Tuning a minibinder against a universal stress protein

The target is a universal stress protein from Peptoniphilaceae: MYDKILVPIDGSRDSYCALKEAELLAKTFHSKLIILTVLTDTNIIEHYPGDFLTTDFKKAQADRAESILEKAKEQMKYDGAIETCYRIGRASEEIIACAEENKVNLIVMGSRGLGGFSRTLLGSVSDRVLNGAKVPVLINKETCRI

The starting minibinder is: DRELRILQLEYFNVILFLAEQGDIEEAERGLKELFENFPGLEEIKKEYEKVFKEEVKKVKKARKSR

This is the structural model for those sequences.
């Protein structure tokens, strides 16, 4: 039934909890999991000097994405097909595009970002994904212990 | 501007990541540069500093426990 499941993650507790729910579904349906993180394109603001900090901002951004995906793989016990990747752009747009390009059958994502500061990033993204996706979207609420 | 706020948050998350990796001096420099280069952060500066200090405290505790 769900042959391919897309799981967007952003490093928040909610996103890793959503991944845990998707793992349970994948075990049940023998699905391929596609784990995606989306990096904000720092060049999207015309007059903003997004590269100003240090020469290493883009490297640190990529290293963080790699750390997020590595942590996701480390928590997985599923022995089926798992793919990890990242994209650069607007999160909702890249999630929907990834789902269409890979012909996924289900998107599983958290309801909101967690952590001390990142309170709304994934939440506003999930609303837009719900409005734009052409496949079912499962919104996981905070129920997992990590 | 919503796009600007999203970029500010991404930038701050990268700063927190640097601190988490133990690159505390670079993270501190990054935080200073964030406030210098992103206009309109004055109202939330204290909250950013609070979150950053809490992250640094966690990193220092973890290093002493190891």
């Amino acid at each position: 039934m769900y042959d391919k499941i897309l799981v967007p993650i952003d490093g928040s507790r909610d996103s890793y909890c959503a991944l845990k729910e998707a793992e349970l579904l994948a075990k049940t349906f023998h699905s391929k999991l596609i784990i995606l993180t989306v990096l904000t394109d720092t060049n999207i603001i015309e007059h903003y000097p997004g590269d100003f900090l240090t020469t290493d901002f883009k490297k640190a951004q990529a290293d963080r994405a790699e750390s997020i995906l590595e942590k996701a793989k480390e928590q997985m016990k599923y022995d089926g097909a798992i793919e990890t990747c990242y994209r650069i752009g607007r999160a909702s747009e890249e999630i929907i595009a990834c789902a269409e390009e890979n012909k996924v059958n289900l998107i599983v994502m958290g309801s909101r970002g967690l952590g001390g500061f990142s309170r709304t990033l994934l939440g506003s993204v999930s609303d837009r994904v719900l409005n734009g996706a052409k496949v079912p979207v499962l919104i996981n609420k905070e129920t997992c212990r990590i | 501007d919503r796009e600007l706020r999203i970029l500010q948050l991404e930038y701050f998350n990268v700063i927190l990541f640097l601190a988490e990796q133990g690159d505390i001096e670079e993270a501190e420099r990054g935080l200073k540069e964030l406030f210098e280069n992103f206009p309109g952060l004055e109202e939330i500066k204290k909250e950013y500093e609070k979150v950053f200090k809490e992250e640094v405290k966690k990193v220092k505790k973890a290093r002493k426990s190891r």

All structures and changes in binding described here are computed predictions, not measurements.

Problem: In the binder's first helix, I6 grazes target T40, while in its third, Y48 rests against target F117. What does I6A/Y48W do?

Solution: Predicted affinity increases, making this the best design so far. A6 still grazes T40, W48 meets target S118, and binder L9 loses touch with F117. The larger ring may suit this patch, but neither swap is tested alone.

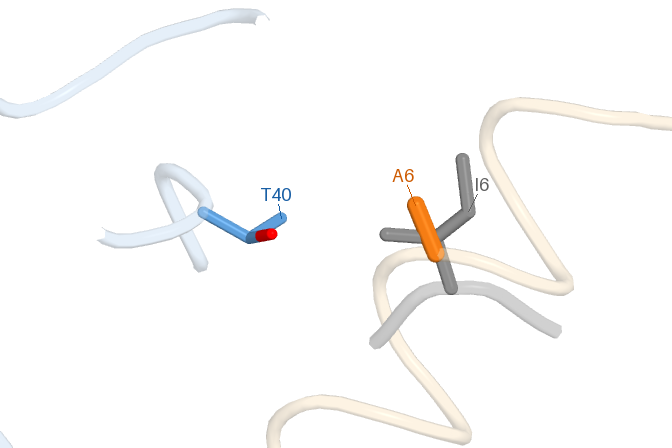
I6A beside target T40, with the old side chain gray, the new one orange and target residues blue. Throughout, dashed lines are the polar contacts of just the one model drawn; the text counts only contacts that most of the models share.

Problem: Binder L7 lies against target T40, T42 and I45. G30, in the second helix, brushes target F52, and K57, in the third, has no lasting contact. How does L7A/G30A/K57E fare?

Solution: The mutant is predicted to be neutral and is not kept. A7 retains T42 and I45, A30 brings a methyl group against F52, and E57 stays clear. Small gains and losses may cancel.

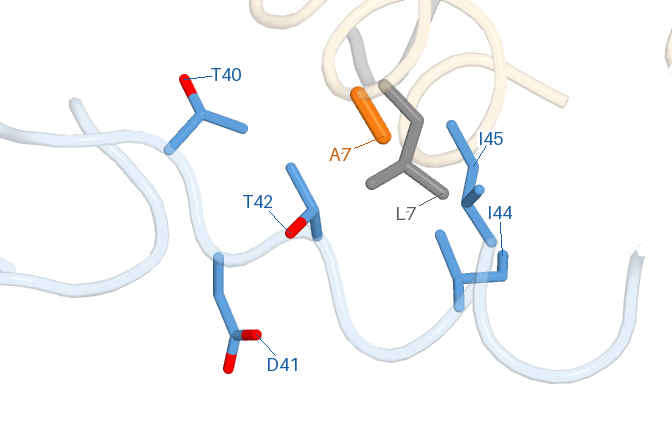
L7A among target T40, T42 and I45.

Problem: Binder F12, in the first helix, has no steady target contact in the best design so far. What if it changes along with L7, the neighbor of target T42 and I45, in L7A/F12L?

Solution: The mutant is predicted to bind far more weakly, with no reliable placement on the target, and is dropped. L7A was tolerated in the previous combination, so suspicion falls on F12L.

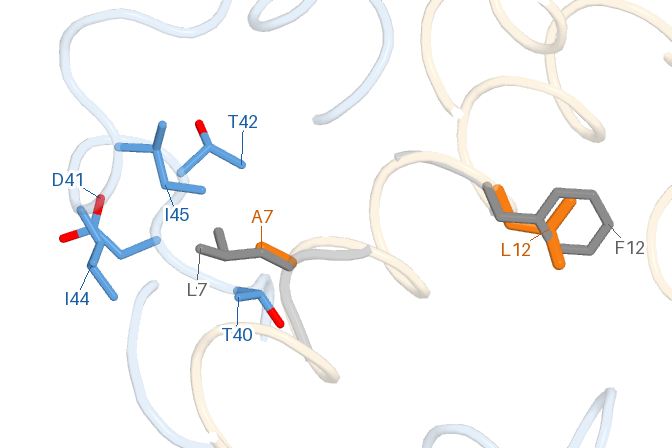
L7A/F12L overlaid on the earlier pose, with target T40, T42 and I45.

Problem: Like F12, binder S65 at the end of the third helix makes no regular contact with the target. What comes of F12L/S65N?

Solution: Predicted affinity drops sharply, the binding mode becomes uncertain, and the mutant is discarded. Contacts do not explain this. F12L is again involved, so the ring may support the binder's own fold.

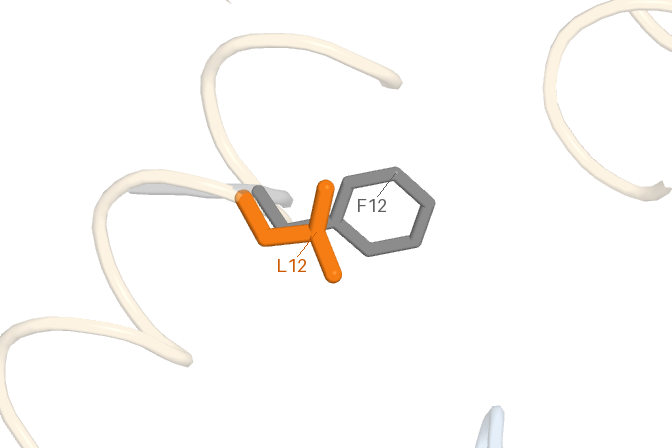
F12L overlaid on the earlier pose, with no target residue close enough to draw.

Problem: Along the binder's first helix, L7 touches target T40, T42 and I45, while I15 and L18 skim target F52 and A60, respectively. What is the effect of L7Y/I15V/L18M?

Solution: It is predicted to be strongly deleterious, leaving no trustworthy pose, and is set aside. Tyrosine may be too bulky at position 7, although the other swaps could contribute.

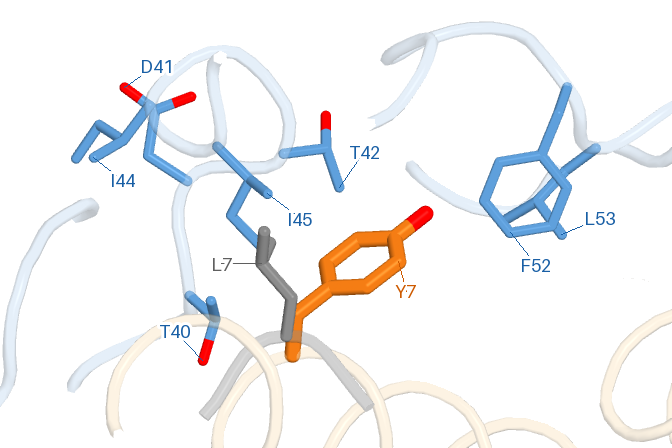
L7Y with target residues including T40, T42 and I45.

Problem: Binder E10, in the first helix, sits against target T40 and hydrogen-bonds to target Q61. L34, in the second, touches target F52. How does E10L/L34Y compare?

Solution: Binding is predicted to be much weaker, with no dependable docking, so neither swap stays. Leucine cannot hydrogen-bond through its side chain, a plausible cause, though Y34 might also crowd F52.

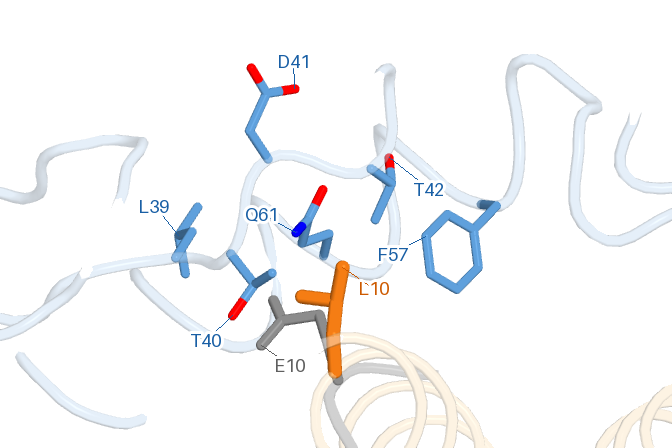
E10L overlaid on the earlier pose, near target T40 and Q61.

Problem: In the binder's third helix, E47 and W48 both meet target S118. What happens when they change together with E10, the partner of target Q61, in E10L/E47K/W48F?

Solution: This is expected to hurt badly and is rejected. The complex has no convincing arrangement. Losing E10's hydrogen bond is a likely factor, but the reversed charge and smaller ring cannot be cleared.

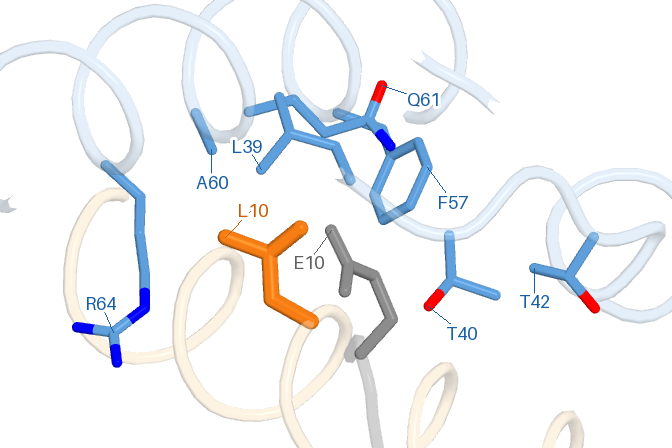
E10L with target T40, Q61 and R64.

Problem: Next to E10 and its bond with target Q61, binder Y11 nestles among target T42, Y48, F52 and F57. What does E10L/Y11F bring?

Solution: A large fall in predicted affinity rules it out, and its placement is again unreliable. Y11F removes only a hydroxyl, so the recurring E10L is the likelier cause. This spot seems to need a polar partner.

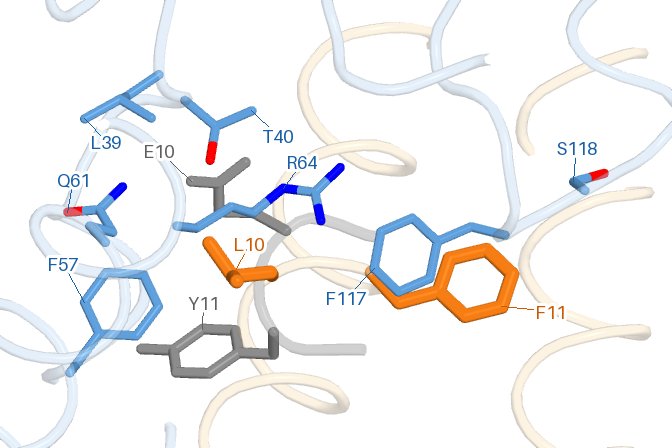
E10L/Y11F with target T40, F57 and Q61.

Problem: At the binder's N-terminus, D1 has no steady contact and R2 sits against target R128, another positive charge. L7 still touches target T40, T42 and I45. What about D1S/R2E/L7A?

Solution: The mutant is predicted to bind more tightly and becomes the best design so far. E2 forms a salt bridge with R128, S1 brushes target I44, and A7 keeps T42 and I45, while binder N37 eases away from target P49. Turning repulsion into attraction is the likeliest reason, though it is not isolated.

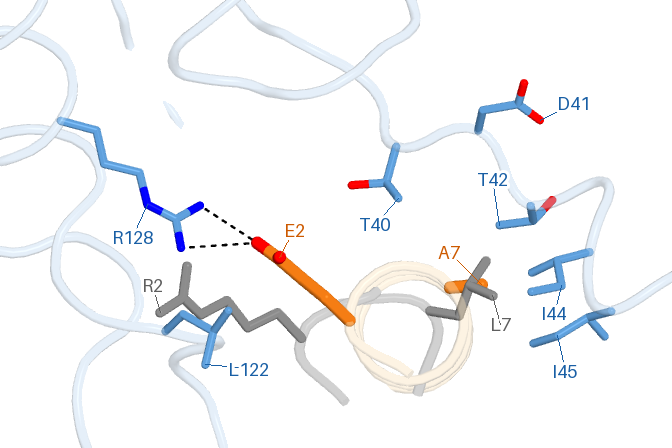
L7A/R2E with target T42, I45 and R128.

Problem: Binder A6 only skims target T40, and N37, at the end of the second helix, lightly touches target Y48, P49 and G50. How does A6W/N37L do?

Solution: Predicted affinity is essentially unchanged, and the swaps are not adopted. W6 reaches target V125 and L37 leans on P49. Position 6 appears to have room for bulk, but the added nonpolar contact brings no net benefit.

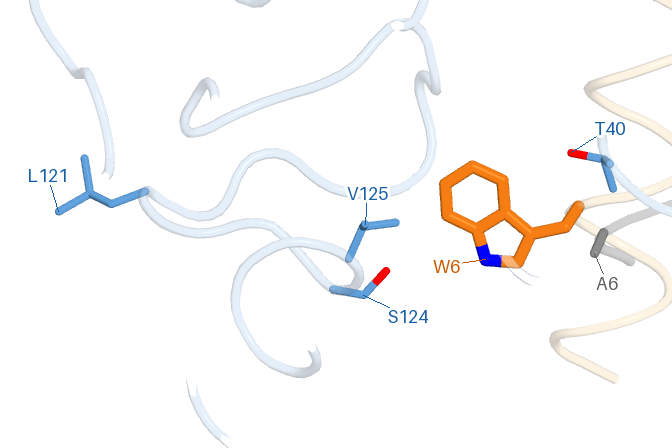
A6W with target T40, L121 and V125.

Problem: Binder G30 grazes target F52, while F12 and the third helix's V51 have no lasting target contact. What follows from F12L/G30A/V51A?

Solution: The combination is predicted to diminish binding and is dropped. A30 touches target F52 and L53, A51 and binder W48 meet target F117, and L12 stays clear. These added contacts do not explain the decline, which again points tentatively to F12L.

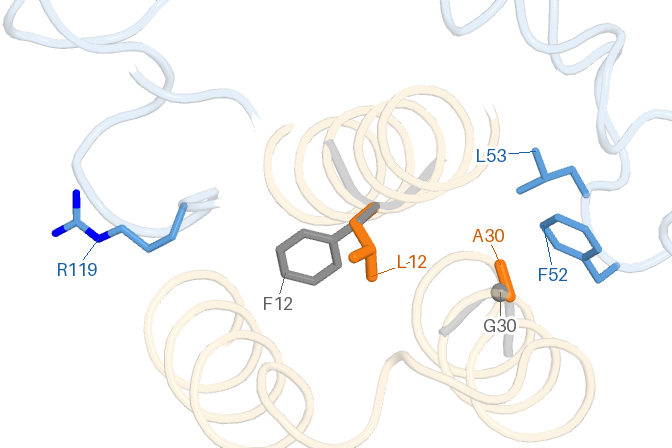
G30A/F12L with target F52, L53 and R119.

Problem: Binder L4, early in the first helix, rests on target I44, and F12 still lacks a steady partner. What is the result of L4M/F12H?

Solution: The mutant is predicted to bind much more weakly, cannot be placed with confidence, and is discarded. Methionine is a mild replacement for leucine, so F12H is more suspect. A smaller, polar ring may not provide phenylalanine's support.

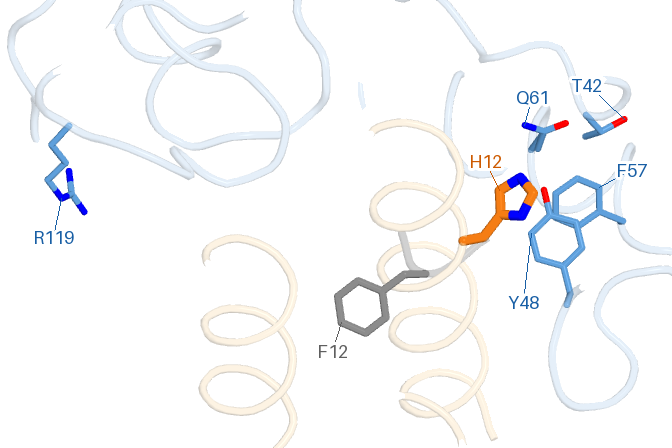
F12H with target residues including Y48, F57 and R119.

Problem: Binder E33, in the second helix, lies along target G50 and F52 and hydrogen-bonds to the backbone of target D51 and F52. With L4 beside target I44, what does L4I/E33R do?

Solution: The pair is predicted to be neutral and is not carried forward. I4 keeps I44, while R33 stays against F52 and trades the backbone bonds for a salt bridge with D51. One polar interaction may simply offset the other.

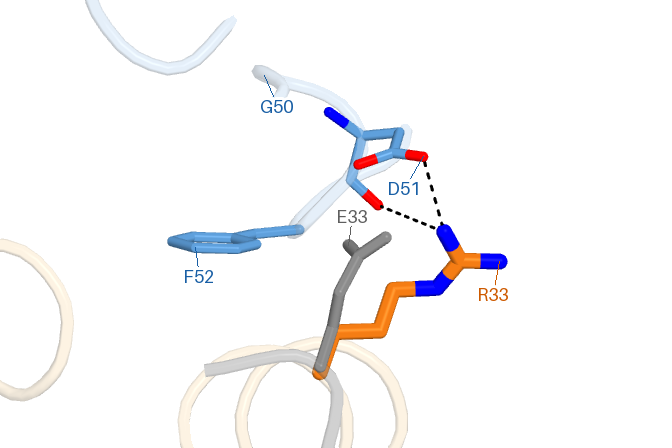
E33R with target G50, D51 and F52.

Problem: Binder D23, in the loop after the first helix, makes no regular target contact, nor does F12, while G30 brushes target F52. How does F12L/D23E/G30A turn out?

Solution: Predicted affinity decreases, so the best design so far stands. A30 again meets target F52 and L53, binder W48 gains target F117, and L12 and E23 stay clear. Contacts offer no explanation, but every mutant lacking F12 has lost ground.

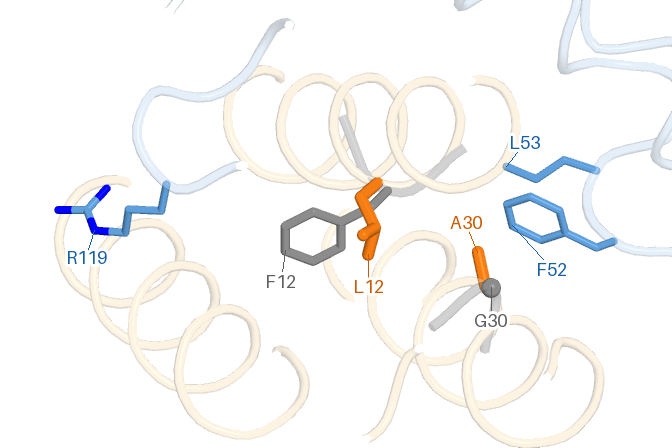
G30A/F12L near target F52, L53 and R119.

Problem: Binder E26, in the second helix, sits near the similarly negative target D56. K53, in the third, has no steady contact. What does E26K/K53E change?

Solution: It is predicted to boost binding, giving a new best design so far. K26 forms a salt bridge with D56 and lies against target F52, while E53 stays clear. Binder L9 and N37 gain target G115 and Y48, respectively, as binder Y11 and N13 lose target F57 and R64. Matching D56's charge probably drives the gain, although K53E may contribute.

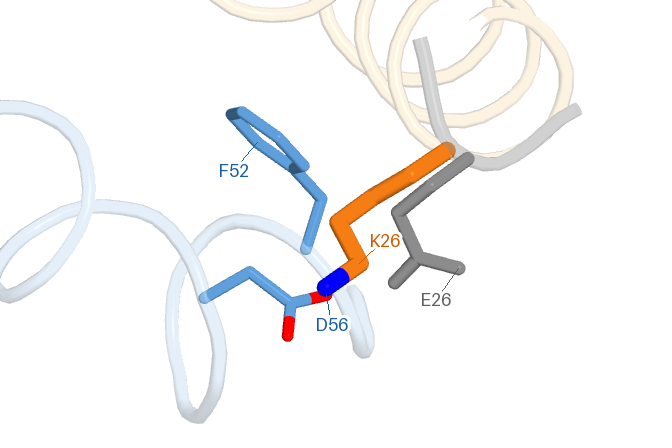
E26K with target F52 and D56.

Problem: Binder E10 now hydrogen-bonds to target Q61 and to both the side chain and backbone of target T40. Binder N37 touches target Y48 and bonds to the backbone of target P49. What is the effect of E10M/N37S?

Solution: The mutant is expected to hurt and is not kept. S37 preserves the P49 bond but loses Y48, and M10 touches T40 without hydrogen bonding. Binder A7 slips off target T42 and I45, and binder Y11 off I45, while binder L4 and L9 find new contacts. As with leucine, a nonpolar residue at position 10 probably leaves polar partners unsatisfied.

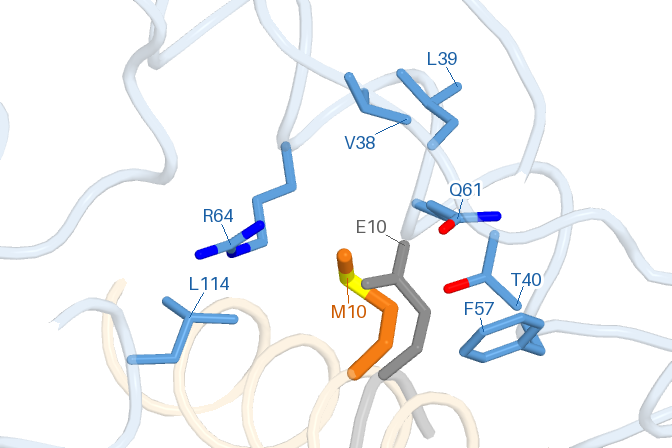
E10M with target T40, Q61 and R64.

Problem: Binder E2 forms a salt bridge with target R128, and F38, in the loop after the second helix, rests on target I45 and Y48. How does E2W/F38M fare?

Solution: Predicted binding stays about level, and neither swap is adopted. W2 gives up the salt bridge for target L121 and L122, M38 keeps I45 and Y48, and a few other contacts shift. Nonpolar contact may compensate for the lost charge pair.

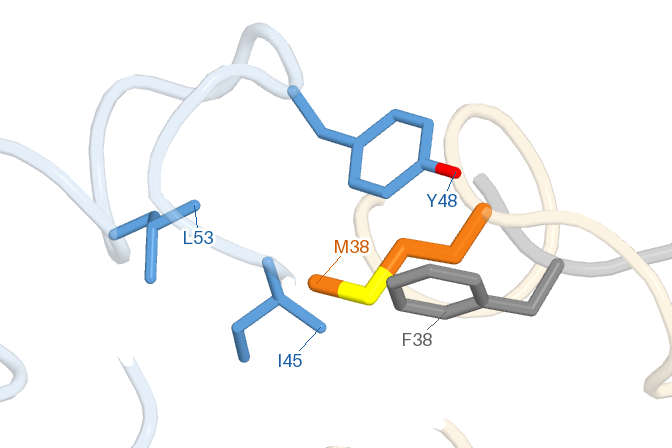
F38M with target I45, Y48 and L53.

The best design overall combines I6A/Y48W, D1S/R2E/L7A and E26K/K53E. It is predicted to bind far more tightly than the starting design, with a confidently modelled interface.

Its sequence is: SEELRAAQLEYFNVILFLAEQGDIEKAERGLKELFENFPGLEEIKKEWEKVFEEEVKKVKKARKSR

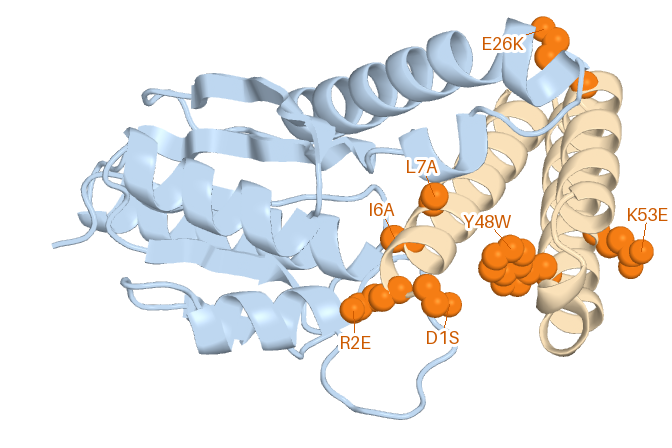
The final complex, with the target pale blue, the binder pale orange and side chains that differ from the start as orange spheres.

For this target, the predictions favor a largely nonpolar binder face with well-placed polar partners. In the binder's first helix, A7, Y11, V14, I15 and L18 cover target T42, I45, F52, L53, F57 and A60, while F17 lies along target D63, R64 and S67. Binder F38 adds contact with target I45 and Y48, and binder W48 meets target F117. Several of these positions are never varied, so their importance is inferred from the model.

Among polar residues, the predictions favor glutamate at binder position 10 for hydrogen bonds to target T40 and Q61, and lysine at 26 opposite target D56. Position 2 can take glutamate to pair with target R128 or, apparently, tryptophan to reach nearby leucines. Binder E20 pairs with target K71, and binder E33 and N37 bond to the target backbone along P49 to F52.

The predictions argue against like charges facing target R128 or D56, nonpolar residues at binder position 10, and possibly a large ring at 7. They also favor keeping binder F12, even though it has no steady target contact in the final design.